What the Peptidase M15A C-terminal domain-containing protein asks of a nanobody

An exposed phenylalanine on a helix is the residue to look at first on this target, a Peptidase M15A C-terminal domain-containing protein from Gammaproteobacteria. The binder is a nanobody of 117 residues, and both chains are numbered sequentially. Every structure and outcome here was computed, not measured, so real binding could turn out differently.

Target sequence: MLALKDNTVKIPNGIALMFAMTVVDQIYEANGVETTVITSCQDGKHSLTSLHYAGQAFDVRTWTLPKGVSPKEIVRQIRAKLNIHFDVVLESDHIHVEFQPRYSE
Starting nanobody: QVQLQESGGGLVQPGGSLRLSCAASGSNFTILYEGWYRQAPGKQRELVAAISSDGDTNYADSVKGRFTISRDNAKNTVYLQMNSLKPEDTAVYYCTAWVREYQQDYWGQGTQVTVSS

The predicted pose of the binder on its target:
């Protein structure tokens, strides 16, 4: 199940980001996490060039992953399900996902 | 420069089925992601189903196992097969697509689905 950290998280109505959020939620659920927490999207403080402000990126909480589940393995599974139009980056306490459409598929 | 046209909505009894269609038309467009949202009165619009240009599909938890999204690339048409319909599926269903050449989402006008005994 997708959830927001709190009411400050702002989710755009874009199909591409929603597709990616749903993929992450499916992978989290398959790895024993009932609730996939989106901690940032258009909200929060980011660099001026951040794709968060353009509605092209979101962050997902990783510290709810069960013991024995590697965040690196979760990132690998997410990358395998998303196409080349998404970049997936593991950071210290979240996974960063951003939509960067490319010409080739 | 892209238009999305929904069809297939209507009235149906609980347990029934409907198939929604969304035909895309226009010039010089490549759809990377497309899908269906729905909005019931007094509720926020929610994702129902999505499909990527690679054919990968995703569903809201509330519709998993009952709804199937599919695409006919030759016709630029996406379908939503809705089975085992429940009263809580009553909503306006909108199709949407993200188009690479224009770097934006396009939306259909919506089609009403009403599930009532």
């Amino acid at each position: 199940m997708l959830a927001l950290k709190d009411n400050t998280v702002k989710i755009p109505n874009g199909i591409a980001l929603m597709f990616a959020m749903t993929v992450v939620d499916q992978i989290y659920e398959a790895n024993g996490v009932e609730t996939t927490v989106i901690t940032s999207c258009q909200d929060g403080k980011h660099s001026l060039t951040s794709l968060h402000y353009a509605g092209q990126a979101f962050d997902v909480r990783t510290w709810t992953l069960p013991k024995g589940v590697s965040p690196k393995e979760i990132v690998r599974q997410i990358r395998a399900k998303l196409n080349i139009h998404f970049d997936v980056v593991l950071e210290s306490d979240h996974i960063h996902v951003e939509f960067q459409p490319r010409y080739s598929e | 420069q892209v238009q999305l046209q929904e069809s297939g909505g209507g009235l149906v009894q609980p347990g029934g089925s409907l198939r929604l269609s969304c035909a895309a038309s226009g010039s010089n467009f490549t759809i990377l992601y497309e899908g269906w949202y729905r909005q019931a009165p007094g509720k926020q619009r929610e994702l129902v189903a999505a499909i990527s240009s690679d054919g990968d599909t995703n569903y809201a938890d509330s519709v998993k196992g009952r709804f199937t999204i599919s695409r006919d690339n030759a016709k630029n048409t996406v379908y939503l097969q809705m089975n085992s319909l429940k009263p809580e599926d009553t909503a306006v269903y909108y199709c949407t697509a993200w188009v690479r050449e224009y770097q934006q989402d396009y939306w259909g006008q919506g089609t009403q689905v009403t599930v009532s005994s």

That phenylalanine is Phe19. In the starting model, four binder residues lay against it: Tyr33 in CDR1, and Ala50, Ser52 and Asn58 in CDR2. Tyr33 also reached the target's Ile15, Ala16, Phe86 and Phe99, with a hydrogen bond to Asn83. CDR3 covered the neighboring ground: the binder's Thr96 sat on Ile15, Trp98 on Phe99 and Pro101, and Arg100 on Tyr103, while the Asp105 side chain hydrogen-bonded to the backbone of Ile15. One awkward feature was the binder's Asp61, close to the target's acidic Asp25 and Glu29. Each trial below changed two residues of the working design, and a pair was kept only if it was predicted to improve on that design.

Trial 1 combined p.Asp54Tyr in CDR2 with p.Asp105Lys in CDR3. The result was a large predicted loss, and neither was kept. Asp54 had only brushed the target's Asn83 and Glu105, whereas Asp105 held the Ile15 backbone. The variant had no reliably modelled pose, so its new contacts can't be read. Swapping a short acid for a long, positively charged side chain at 105 is a plausible cause, but the pair was not separated.

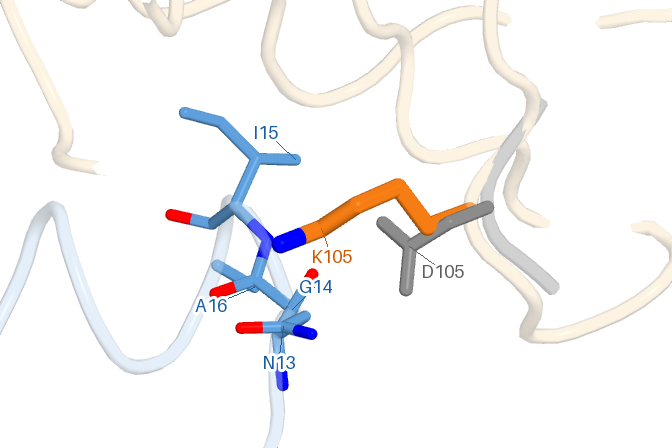
Close-up of p.Asp105Lys laid onto the earlier pose, with the old side chain gray, the new one orange, and target residues Asn13, Gly14, Ile15 and Ala16 blue. Dashes in these pictures mark polar contacts in a single prediction; only those that persist from model to model count as bonds in the text.

Trial 2 paired p.Glu34Tyr in CDR1 with p.Thr96Leu in CDR3. Together they were predicted to destabilize the complex strongly, so the working design stayed as it was. Both original residues were near the target's Ile15, Thr96 firmly and Glu34 only lightly. No dependable pose came back. Both replacements are bulkier, and perhaps there was too little room for them beside Ile15.

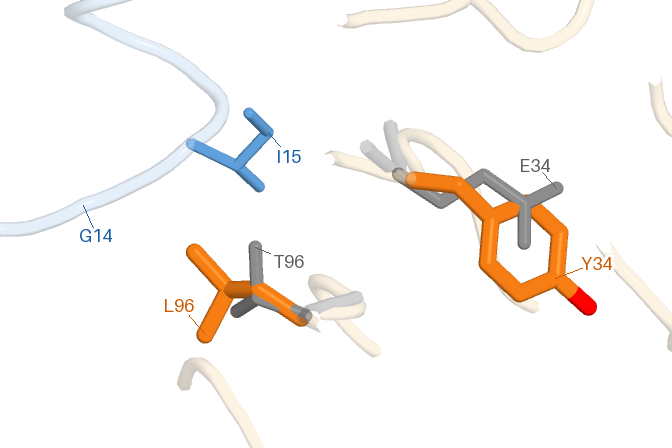
Close-up of p.Thr96Leu and p.Glu34Tyr near target residues Gly14 and Ile15.

Trial 3 brought p.Asn58Val in CDR2 and p.Trp98Phe in CDR3. This was a large predicted gain, and both substitutions were carried forward. Asn58 had packed against Phe19 and Thr22 and hydrogen-bonded to Gln26; Val58 gave up that bond but kept both packing contacts and added Val23. Phe98 still covered the target's Phe99 and Pro101 with a smaller ring. A nonpolar side chain probably suits the surface around Phe19 better, though the pair shares the credit.

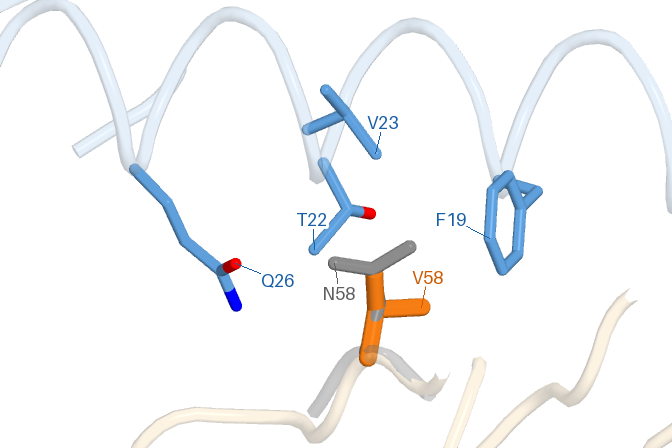
Close-up of p.Asn58Val with target residues Phe19, Thr22, Val23 and Gln26.

Trial 4 tested p.Asp56His in CDR2 with p.Phe98Val in CDR3. Predicted binding was essentially unchanged, and the pair was not adopted. His56 turned a light touch on Phe19 and Lys81 into packing on Lys81 and a side-chain hydrogen bond to its backbone. Val98 kept Phe99 and picked up Ile15, but lost Pro101. The new contacts may have offset the lost one.

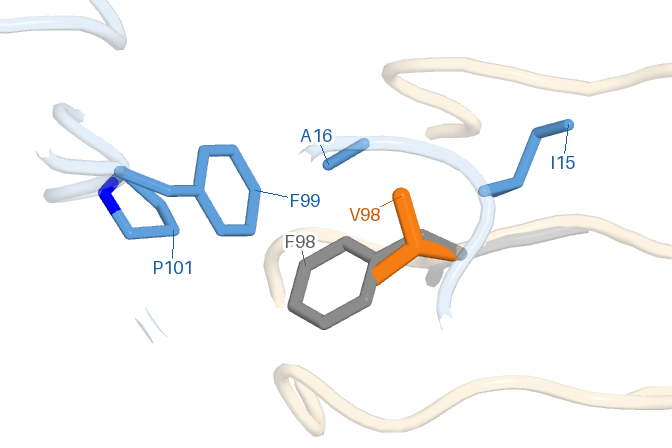
Close-up of p.Phe98Val with target residues Ile15, Ala16, Phe99 and Pro101.

Trial 5 joined p.Gly35Glu in CDR1 to p.Asp105Gln in CDR3. A large loss was predicted, and the working design was unchanged. Gly35 and Asp105 had each made only light contact around Ile15, with Asp105 also near Gly14. The model could not place the variant with confidence. Gln105 removes the negative charge, while Glu35 puts a large charged group where there was no side chain; either could be to blame.

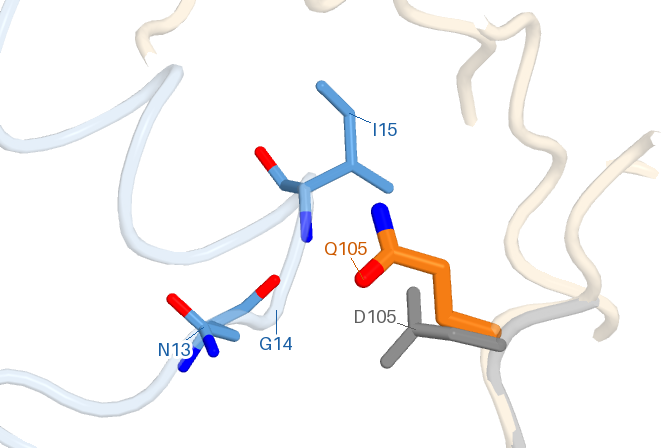
Close-up of p.Asp105Gln laid onto the earlier pose, with target residues Asn13, Gly14 and Ile15.

Trial 6 changed two CDR3 residues, p.Thr96His and p.Asp105Pro. It too was predicted to destabilize the complex by a wide margin, and neither went forward. Thr96 had rested on Ile15 and Asp105 had lightly touched Gly14 and Ile15, but the variant's own contacts are unknown for want of a trustworthy pose. His96 is larger than threonine, and Pro105 again lacks the acid.

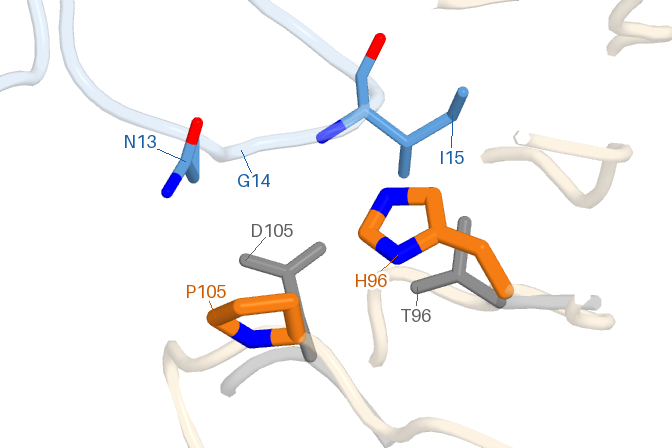
Close-up of p.Asp105Pro and p.Thr96His laid onto the earlier pose, with target residues Asn13, Gly14 and Ile15.

Trial 7 put p.Asp54Gly and p.Val58Asn together, both in CDR2. The predicted loss was large, so Val58 stayed. Asn58 still lay on Phe19 and Thr22 but dropped Val23, and Gly54 lost a faint contact with Asn83. The framework residue Tyr37 also traded its packing on Ile15 for a hydrogen bond to the Asn13 backbone. This fits the idea that a polar side chain is less at home at 58, although Gly54 may have contributed.

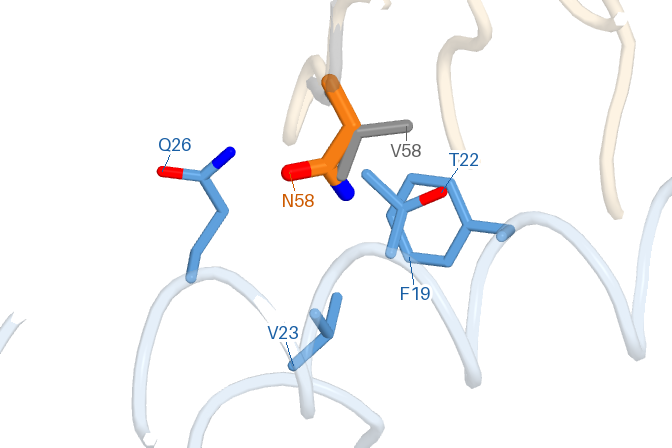
Close-up of p.Val58Asn with target residues Phe19, Thr22, Val23 and Gln26.

Trial 8 held p.Thr57Asn in CDR2 and p.Ala97Val in CDR3. No real change was predicted, and the pair was left out. Asn57 grazed Phe19 just as Thr57 had, and Val97 grazed Ile15 just as Ala97 had. Both positions look peripheral, which would explain the flat result.

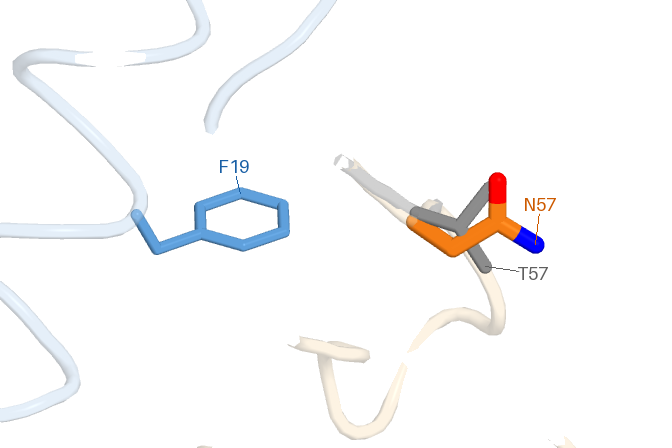
Close-up of p.Thr57Asn with target residue Phe19.

Trial 9 offered p.Arg100Leu and p.Asp105Gly, both in CDR3. The outcome was a plain predicted loss, and the working design stood. Leu100 actually broadened its contacts, from Tyr103 alone to Pro101, Arg102 and Tyr103. Gly105, however, lost the light contact with Gly14 and Ile15, and the binder's Leu32 came away from Pro101. Loss of the acidic side chain at 105 is the likelier culprit, but this trial cannot prove it.

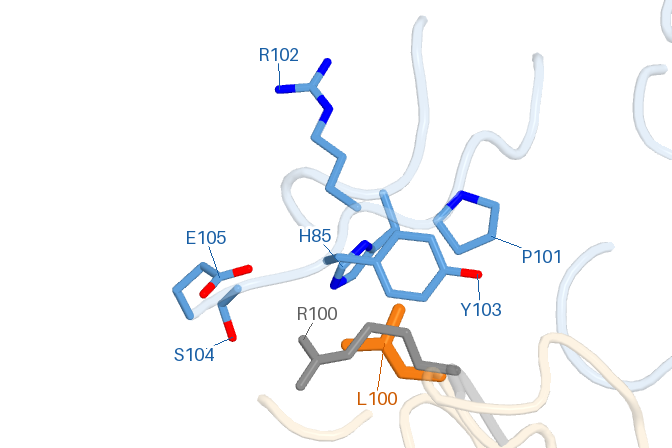
Close-up of p.Arg100Leu with target residues His85, Pro101, Arg102, Tyr103, Ser104 and Glu105.

Trial 10 set p.Leu32Ile in CDR1 beside p.Arg100Leu in CDR3. The pair was predicted to stabilize the complex, a clear gain, and both entered the working design. Ile32 kept His85 and exchanged Pro101 for Phe99, while Leu100 packed on His85, Pro101 and Tyr103 where Arg100 had reached only Tyr103. Leucine probably suits this largely nonpolar patch better than a charged arginine. How much Ile32 added is unresolved.

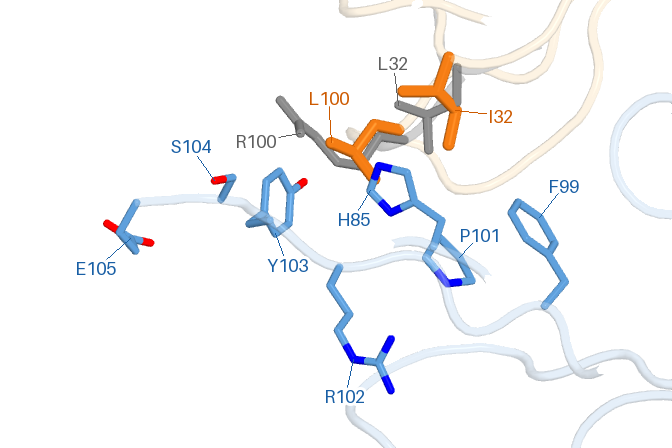
Close-up of p.Arg100Leu and p.Leu32Ile with target residues His85, Phe99, Pro101, Arg102, Tyr103, Ser104 and Glu105.

Trial 11 introduced p.Thr96Met and p.Asp105Thr in CDR3. It gave a large predicted loss, and both were dropped. The nanobody settled in a different pose: Met96 left Ile15 and only skimmed Thr22, while Thr105 exchanged the Ile15 backbone for packing and hydrogen bonds at the target's Leu2. A longer side chain at 96 and a missing acid at 105 could each have upset the original arrangement.

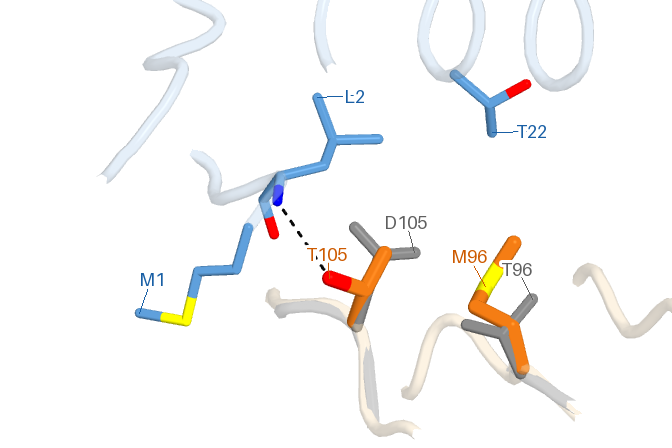
Close-up of p.Asp105Thr and p.Thr96Met, with the old binder laid onto the new pose and target residues Met1, Leu2 and Thr22.

Trial 12 comprised p.Thr30Ile in CDR1 and p.Gln103Arg in CDR3. A further clear gain was predicted, and both were retained. Ile30 went from no lasting contact to a slight one with Tyr103. Arg103 let go of Tyr53 but stayed packed on Pro101 and added a side-chain hydrogen bond to its backbone. That bond may account for part of the gain, which belongs to the pair.

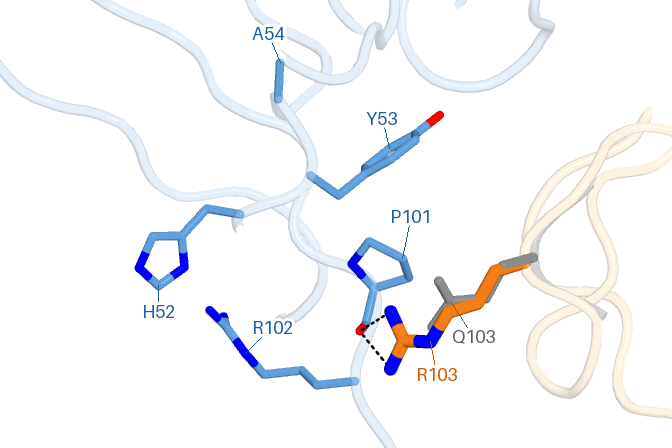
Close-up of p.Gln103Arg with target residues His52, Tyr53, Ala54, Pro101 and Arg102.

Trial 13 swapped in p.Ile32Leu in CDR1 and p.Leu100Met in CDR3. These were predicted to destabilize the complex to a plain degree, so Ile32 and Leu100 remained. Leu32 kept His85 but lost Phe99, and Tyr33 no longer packed on His85. Met100 touched the same three residues as Leu100, namely Pro101, Arg102 and Tyr103. The contacts therefore point to position 32, without excluding a cost from the more flexible methionine.

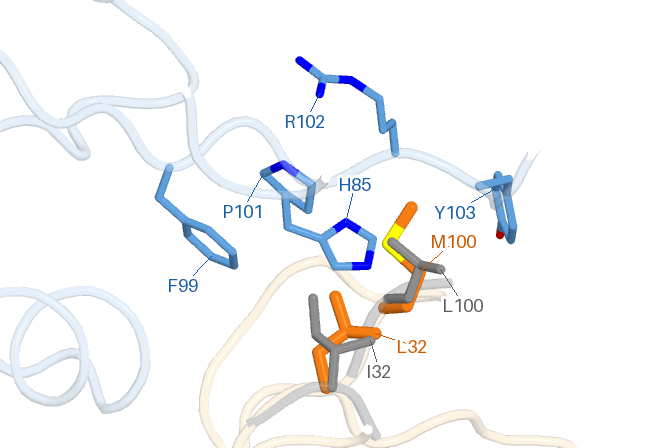
Close-up of p.Leu100Met and p.Ile32Leu with target residues His85, Phe99, Pro101, Arg102 and Tyr103.

Trial 14 returned to p.Asp54Gly and p.Val58Asn in CDR2, now on the improved background. Again the predicted loss was large, and neither was kept. Asn58 packed on Phe19 and Thr22 and even hydrogen-bonded to Gln26 and the Phe19 backbone. Elsewhere, Asp105 lost its bond to the Ile15 backbone and Tyr37 its packing on Ile15. The new polar contacts evidently did not compensate in the model, though Gly54 still clouds the verdict on 58.

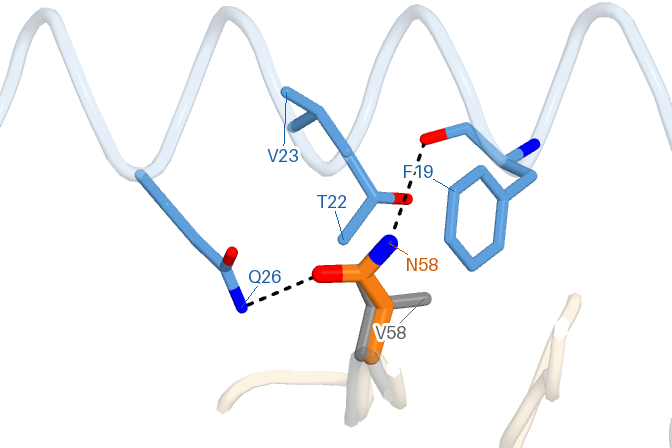
Close-up of p.Val58Asn with target residues Phe19, Thr22, Val23 and Gln26.

Trial 15 matched p.Gly35Tyr in CDR1 with p.Ser52Ile in CDR2. The model forecast a large loss, and the working design held. Tyr35 packed on Ile15 and Phe19, and Ile52 stayed on Phe19 as Ser52 had. But Tyr33 lost Ile15 and Ala16, and the framework's Leu47 lost Met18. The bulk of Tyr35 probably pushed its neighbors aside.

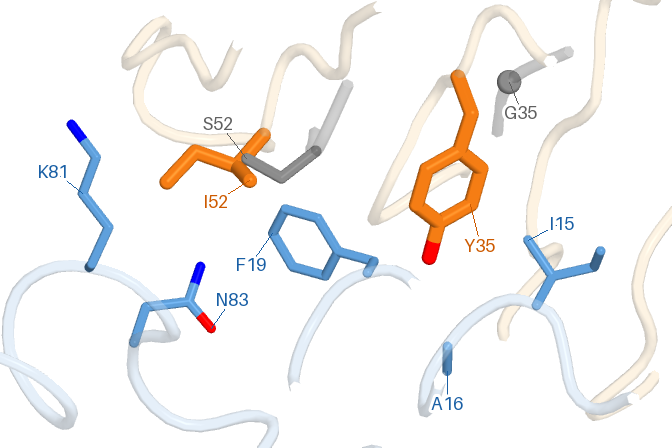
Close-up of p.Ser52Ile and p.Gly35Tyr with target residues Ile15, Ala16, Phe19, Lys81 and Asn83.

Trial 16 included p.Tyr59Met in CDR2 and p.Phe98Leu in CDR3. A plain loss was predicted, and Phe98 stayed. Met59 made the same faint contacts with Thr22 and Gln26 as Tyr59, but Leu98 kept only Phe99 and lost Pro101, and Tyr33 let go of His85 and Phe99. Losing an aromatic ring at 98 may matter, yet Val98 had earlier cost nothing overall alongside His56.

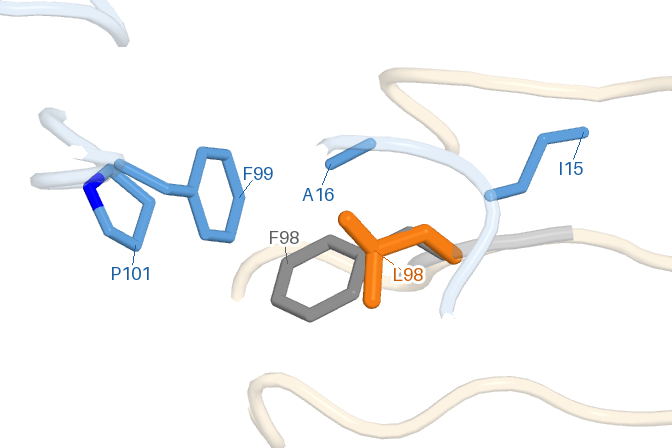
Close-up of p.Phe98Leu with target residues Ile15, Ala16, Phe99 and Pro101.

Trial 17 coupled p.Ser52Thr in CDR2 with p.Leu100Lys in CDR3. The complex was predicted to be strongly destabilized, and the pair was rejected. Thr52 still packed on Phe19. Lys100 gained a hydrogen bond from its own backbone to Tyr103, but its packing shrank to Tyr103 alone, and Asp105 lost the Ile15 backbone. A charged side chain likely fits this patch less well than leucine.

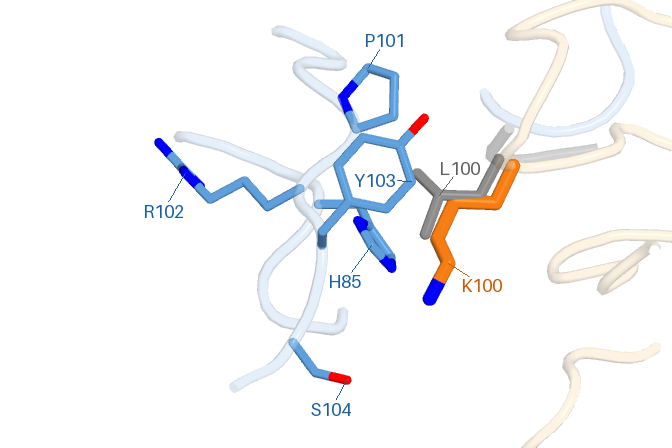
Close-up of p.Leu100Lys with target residues His85, Pro101, Arg102, Tyr103 and Ser104.

Trial 18 contained p.Leu100Pro and p.Asp105Gly in CDR3. The predicted loss was large, and neither was accepted. The binder shifted to another pose in which Pro100 had no lasting contact and Gly105 met Leu2 only through a backbone-to-backbone hydrogen bond. Losing leucine's packing and the acid together could explain the shift, but not which mattered more.

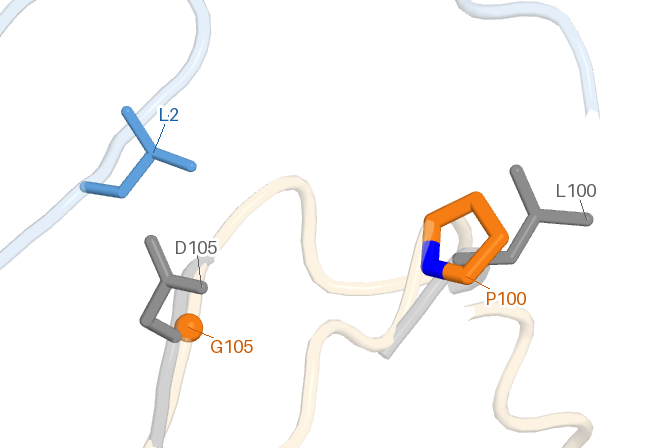
Close-up of p.Leu100Pro and p.Asp105Gly, with the old binder laid onto the new pose and target residue Leu2.

The best design overall was therefore the one from trial 12, carrying Ile30, Ile32, Val58, Phe98, Leu100 and Arg103, with a large predicted gain over the start.

Final nanobody: QVQLQESGGGLVQPGGSLRLSCAASGSNFIIIYEGWYRQAPGKQRELVAAISSDGDTVYADSVKGRFTISRDNAKNTVYLQMNSLKPEDTAVYYCTAFVLEYRQDYWGQGTQVTVSS

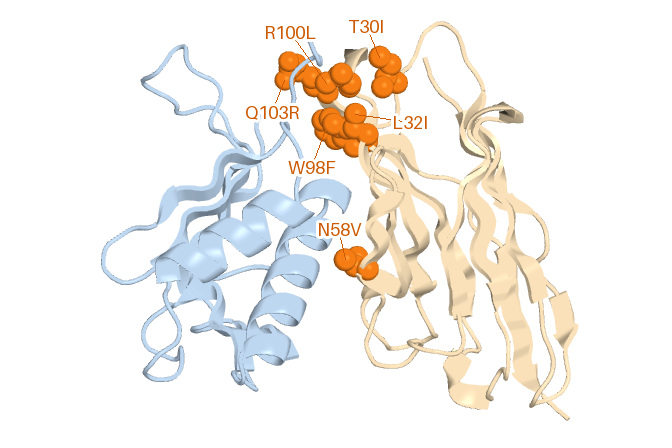
The whole final complex, with the target pale blue, the binder pale orange, and the side chains that differ from the start shown as orange spheres.

What does this target want? The predictions favor a mostly nonpolar surface around Phe19, Phe99 and Pro101, pinned by a few polar contacts. Tyr33, never changed, is the central residue, touching Ile15, Ala16, Phe19, His85, Phe86 and Phe99 and bonding to Asn83. At 58, a small nonpolar valine is favored over asparagine, even when asparagine finds hydrogen bonds. At 100, leucine looks best; arginine, lysine, methionine and proline all sat in weaker predicted designs. Ile32 and Phe98 suit the Phe99 side, with less certainty, and Arg103 appears useful at Pro101.

Asp105 is best left as an acid: lysine, glutamine, proline, threonine and glycine all came with losses. Thr96 should probably stay small, since leucine, histidine and methionine each did badly, and Gly35 seems to have no room for glutamate or tyrosine. Ser52 is also safer unchanged. These cautions rest on paired substitutions, so they are leanings, not proofs. Asp61, still close to the target's Glu29, was never tested and remains an open question.